Antibody variants against a bacterial STAS/SEC14 domain-containing protein

Our target is a bacterial STAS/SEC14 domain-containing protein: MLTVKRIGENRLDIALQGKLDAMQMRTALDELVMQSAGIEHGLMLYDIVSFHLPSLSAIGVELSRLPAMLKLVKQFDRVAVLTDKQWIKTVSELEGALFPGLTIKAFERHQQDQAEAWLVG

We start from this antibody Fv: VH: EVQLVESGGGLVQPGRSLRLSCTASGFTFSSSFMSWVRQAPGKGLEWVAEILNLFFGLHTEYAESVKGRFTISRDDSKSIVYLQMNSLRTEDTALYYCTRVNTYGDEDEDHYTDAMDVWGKGTTVTVSS VL: DIQMTQSPSSVSASVGDRVTITCRASQSINKYLNWYQQKPGKAPKLLIYAASSLQSGVPSRFSGSGSGTDFTLTISSLQPEDFASYFCQQDLGQPFTFGGGTKVEME

Here is the predicted structure of the unmutated complex.
């Protein structure tokens, strides 16, 4: 399950828990686009609570949404990622380095207060 | 039937190179993470290297003892994982296992794990002068 | 690197015995710990993941417990096919590291 919640004018909170099939991925990405409407210089808190490798059909849905996701990325300045897994921290920060104007920083899940301070600071 | 079959082991002198191959069947290889684990004779298990899938950029990680000398790679069209081993040393002597790494978690849990749920039979590498 | 210390290094036991194996991490690894069984001349086999979850097909006499730094594998009533070596392994982060192993052998 992936949940998206808008917090005020320019912040999204996202939580990933469990496995996403193709239908759930489609719904989640469409919700993300809708909740991002009008955001400029956005801030994102992305909590990876638990994770399963996505199915091939879910990966296909994510790739089909890539143009919209690239446009959405330009709406955000900072993404804080909450995860305990080292490979997720590494991959998330490498991905951020590909996008000028976006910074992705990973924190352990117990460090939410530090992530919040970084997002606003 | 899910299977991993390693090949390419042998006897080599220090400083030489070998390339190991691991052929996978019975599962969706391109979506899996893959790793190599070795076991020296009469010793325990040592993780060597891991390669993620294309979705995560084919990211690789290595044990410090092999970094710079070993390279893990994959060919998803052939369902093969490779381990290129350069500048071999006597301490690299071991049985080398190919493994599938699978992510486990429950939707109600606040954690998950990456576990090596499939292992090949291994291929022996002996480095001796 | 996260070091895994496993004890005892070996244990002699009889069929029907309760066997307990411990594993200690050099830092907290939450529940990111797996247990493997290796019979002589065979590849390792996953028994337990996430410290306490049984892999499909593993008999219920195997159980795992613990979190943080201290973990335990228990065999409630040892069977003849359980004479093997057992390894813990942390998967919090690379490099993934194994304990030194525990050999369970016939008394």

Every structure and binding effect described here is a model's prediction, and none is an experimental finding.

We begin with VH F55N, in CDR-H2, numbering sequentially along each chain. Its predicted effect on target engagement is a large reduction relative to the starting design. The phenylalanine rests against target I59 and E62, whereas with asparagine the antibody cannot be placed reliably at all. A small polar amide is presumably a poor substitute for that broad nonpolar ring, and the starting design remains the current lead.

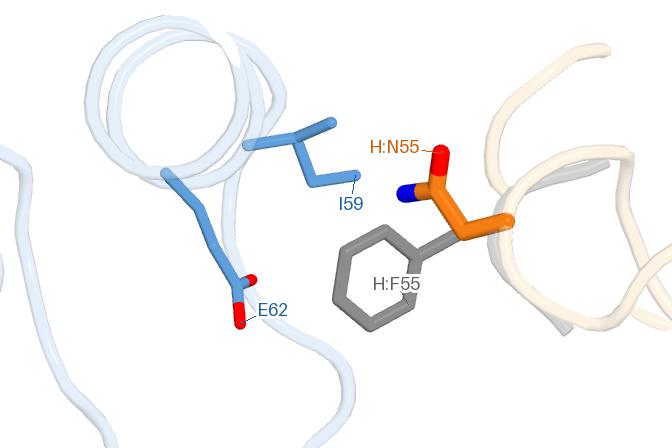
VH F55N is overlaid on the earlier pose, with the old side chain in gray, the new one in orange, and target I59 and E62 in blue. Dashes in these pictures mark polar contacts in a single prediction; the text follows the consensus of the predictions, so the two can differ.

Checked in silico, VH T103R in CDR-H3 looks like a major downgrade. The threonine lies against target L53, and the arginine variant has no dependable binding pose. The likely difficulty is fitting a long, charged side chain into a partly hydrophobic spot.

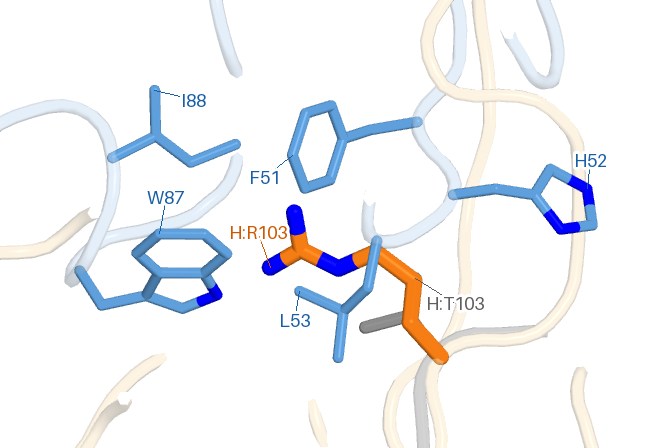
VH T103R is overlaid on the earlier pose among target F51, H52, L53, W87 and I88.

Due to VL D91S, in CDR-L3, the modelled interaction is severely undermined. The aspartate holds target K85 through a salt bridge and a backbone hydrogen bond. Serine cannot supply the negative charge, which may be why no convincing complex emerges.

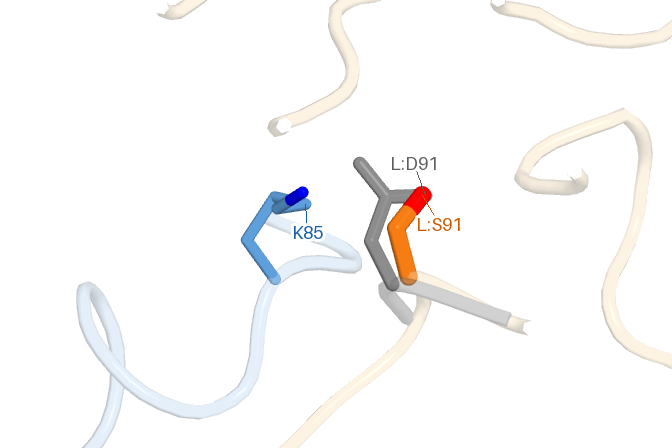
VL D91S is superimposed on the earlier pose beside target K85.

After VH S30I, in CDR-H1, the predicted affinity for the target is higher. Serine only grazes target L56, and isoleucine does the same, while VH F55 loses its contact with target E62. A nonpolar neighbor may suit that leucine, but the contacts do not really explain the gain. This variant becomes the current lead.

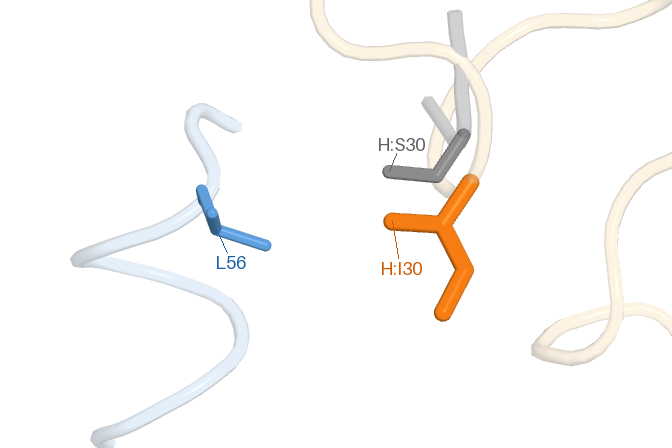
VH S30I is shown beside target L56.

The computed effect of VH D114I, in CDR-H3, is much weaker engagement than in the current lead. This aspartate does two jobs, forming a salt bridge with target K85 and a hydrogen bond with target W87. An isoleucine side chain can do neither, which probably accounts for the variant's uncertain placement on the target.

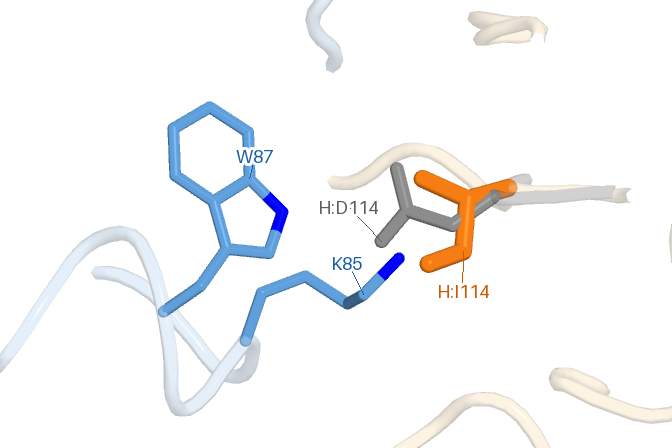
VH D114I is laid onto the earlier pose with target K85 and W87.

When we check VH F33Y in silico, this CDR-H1 change looks like a steep step down. The phenylalanine sits against target L53 and W87, and with tyrosine there is no trustworthy pose to inspect. The difference is just a hydroxyl, so we might infer that this nonpolar spot lacks either the room or a hydrogen-bonding partner for it.

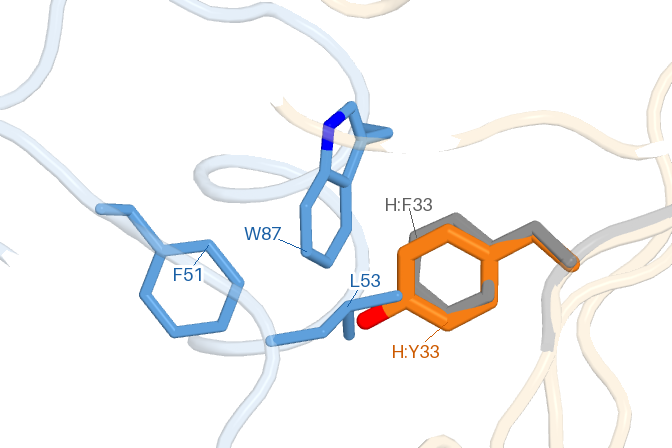
VH F33Y is overlaid on the earlier pose near target F51, L53 and W87.

With VL Q94A, in CDR-L3, the predicted interaction is badly weakened. The glutamine has a backbone hydrogen bond to target Q86, and the alanine variant finds no reliable binding arrangement. Alanine could in principle keep a backbone bond, so that contact is an incomplete explanation. Perhaps the glutamine also supports the loop's shape.

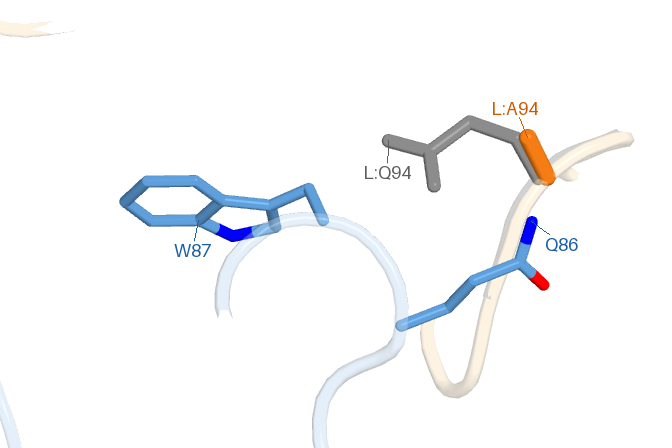
VL Q94A is superimposed on the earlier pose next to target Q86 and W87.

After VH T103I, the expected affinity is much higher. In the current lead, threonine touches target F51 and L53. Isoleucine keeps both and reaches target H52 and W87 as well, while VH F55 picks up target L63. Notice that isoleucine branches just as threonine does, but replaces the hydroxyl with a larger nonpolar group. Taken with the arginine result, this suggests a site that rewards moderate hydrophobic bulk. We carry the change forward alongside VH S30I.

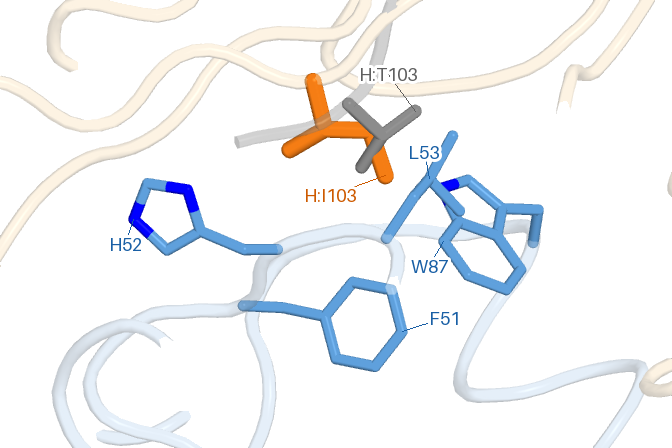
VH T103I is shown among target F51, H52, L53 and W87.

The effect of VH Y112F, in CDR-H3, is a reduction in predicted engagement. Either ring fits against target S50, F51, K85 and I88, but only tyrosine makes a hydrogen bond to target T83. Losing that bond is the likely cost, and a backbone hydrogen bond gained between VH G105 and target H52 apparently does not repay it. The tyrosine stays.

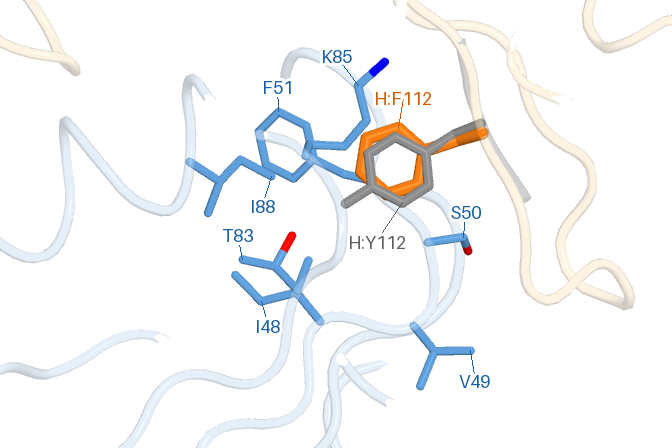
VH Y112F is shown with target residues including S50, F51, T83, K85 and I88.

Evaluated computationally, VH D110I in the same loop looks like a substantial downgrade. Both side chains merely brush target V49, and elsewhere VH I30 loses the packing against target L56 that it has in the current lead. The local contacts do not explain so large a drop, although the aspartate may help the loop hold its shape or stay solvated.

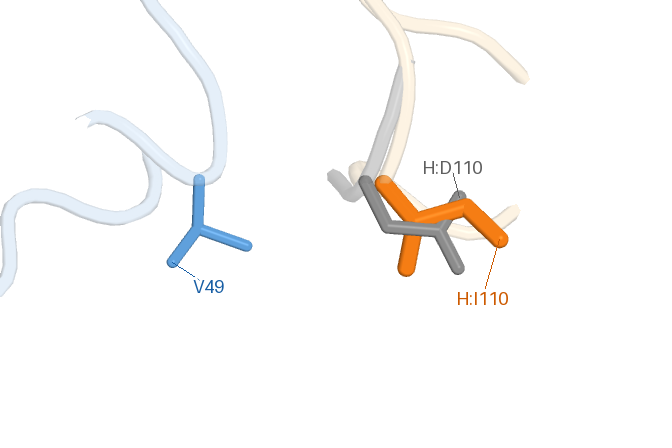
VH D110I appears next to target V49.

Due to VH E109H, also in CDR-H3, the computed interaction is greatly undermined. The glutamate is well connected, with backbone hydrogen bonds to target Q17 and S50, further hydrogen bonds to target S50 and H52, and packing against target G18 and H52. Histidine only skims target Q17, V49 and S50, though VH Y112 gains contact with target V49. The shorter, stiffer side chain seems unable to reproduce the network.

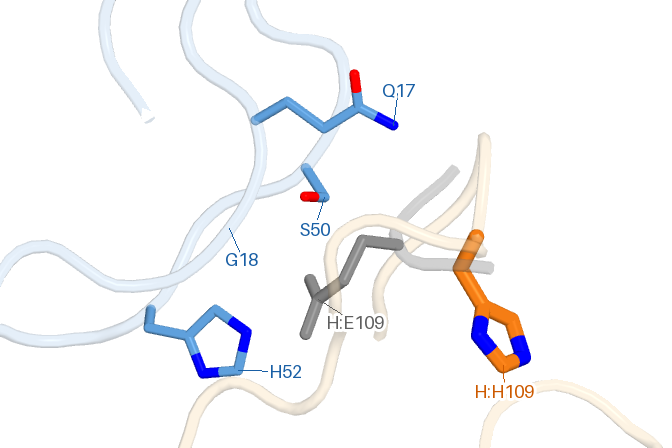
VH E109H is shown with target Q17, G18, S50 and H52.

After VH E109Q, the predicted affinity is lower than the current lead's, though the drop is milder than with histidine. Glutamine has nearly the shape of glutamate, yet the network dwindles to light contact with target Q17 and S50. Both variants therefore point to the carboxylate, with its charge and two accepting oxygens, as the useful feature. We keep the glutamate.

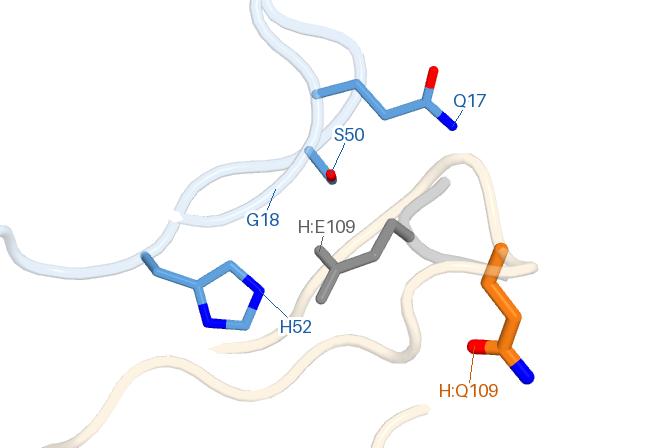
VH E109Q appears among target Q17, G18, S50 and H52.

For the neighboring VH D108I, the modelled effect on engagement is a sharp reduction. The aspartate lightly touches target Q17, and isoleucine makes no lasting target contact. Elsewhere, VH Y112 gains packing against target I48 and VL Q94 gains a backbone hydrogen bond to target Q86, so the contacts leave the loss largely unexplained. An exposed hydrophobic group may simply suit this acidic loop poorly.

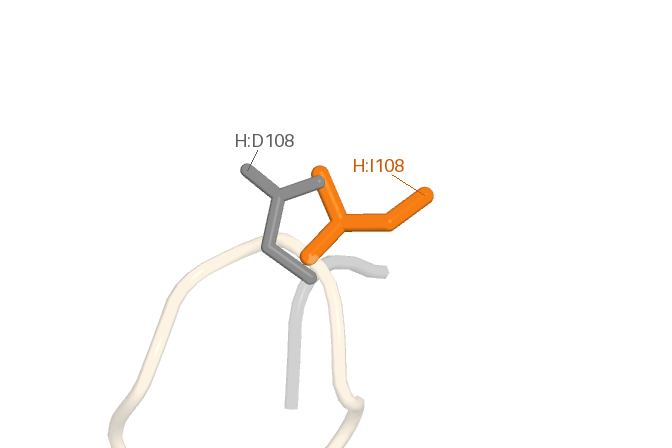
VH D108I is shown with no target residue near enough to draw.

Checked in silico, VH S31E in CDR-H1 looks like an upgrade. Serine makes only glancing contact with target L53, P54 and I59. Glutamate settles against target S55 and L56 and hydrogen-bonds to the backbone of that leucine, plausibly because its extra length brings an acceptor within reach of the amide. Meanwhile, VH I103 gains a backbone hydrogen bond to target H52, and VH F55 lets go of target L63. This variant is now the current lead.

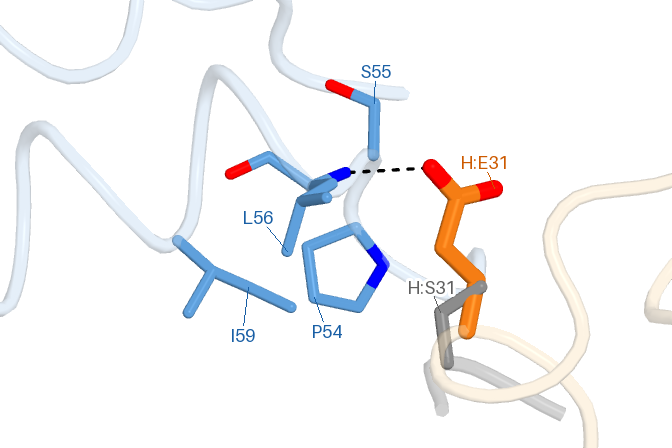
VH S31E is shown beside target P54, S55, L56 and I59.

Due to VH F56V, in CDR-H2, the predicted interaction is heavily undermined. Phenylalanine spans target F51, W87 and V91, while valine reaches only the tryptophan. The backbone hydrogen bonds from VH I103 to target H52 and from VH D108 to target Q17 also disappear. Being hydrophobic is apparently not enough here without the reach of the ring.

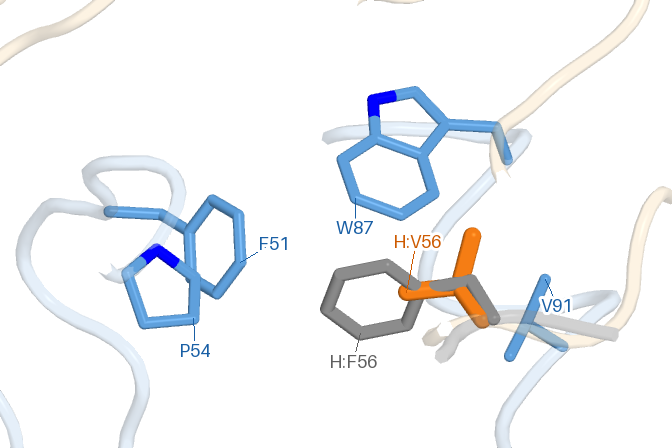
VH F56V is shown with target F51, P54, W87 and V91.

The best design overall is thus VH S30I/S31E/T103I, with VL unchanged. It has a confidently modelled interface and is predicted to bind far better than the start. Here is its sequence: VH: EVQLVESGGGLVQPGRSLRLSCTASGFTFIESFMSWVRQAPGKGLEWVAEILNLFFGLHTEYAESVKGRFTISRDDSKSIVYLQMNSLRTEDTALYYCTRVNIYGDEDEDHYTDAMDVWGKGTTVTVSS VL: DIQMTQSPSSVSASVGDRVTITCRASQSINKYLNWYQQKPGKAPKLLIYAASSLQSGVPSRFSGSGSGTDFTLTISSLQPEDFASYFCQQDLGQPFTFGGGTKVEME

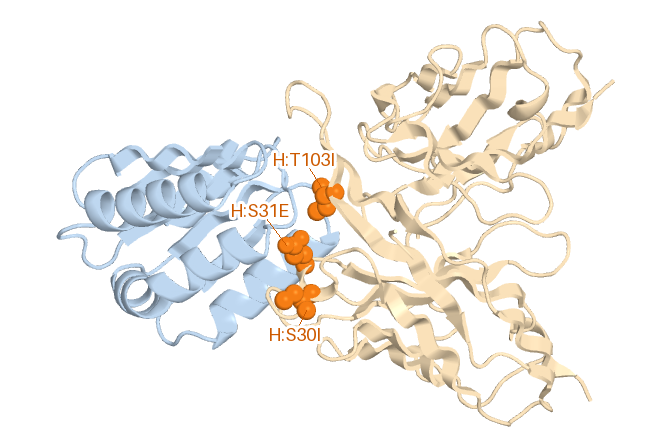
The whole final complex shows the target in pale blue and the antibody in pale orange, with the side chains of VH S30I/S31E/T103I as orange spheres.

So what does this target want from a binder? The predictions favor well-fitted nonpolar side chains across target F51, L53, I59, W87 and V91. That means isoleucine at VH 103 and phenylalanines at VH 33, 55 and 56. Beside target L56, they favor isoleucine at VH 30 and a glutamate at VH 31 that can reach the target's backbone.

They also favor specific polar partners. VH D114 and VL D91 pair with target K85, VH E109 hydrogen-bonds to target S50 and H52, and VH Y112 does better with its hydroxyl. VH D108, VH D110 and VL Q94 are worth keeping too, although the reasons are less clear.

On these predictions, we should avoid shrinking the CDR-H2 aromatics, adding a hydroxyl at VH 33 or an arginine at VH 103, and removing the acidic side chains from CDR-H3 or CDR-L3. Added hydrophobicity seems to pay where it meets a nonpolar target surface, and it is costly wherever it replaces one of those aspartates.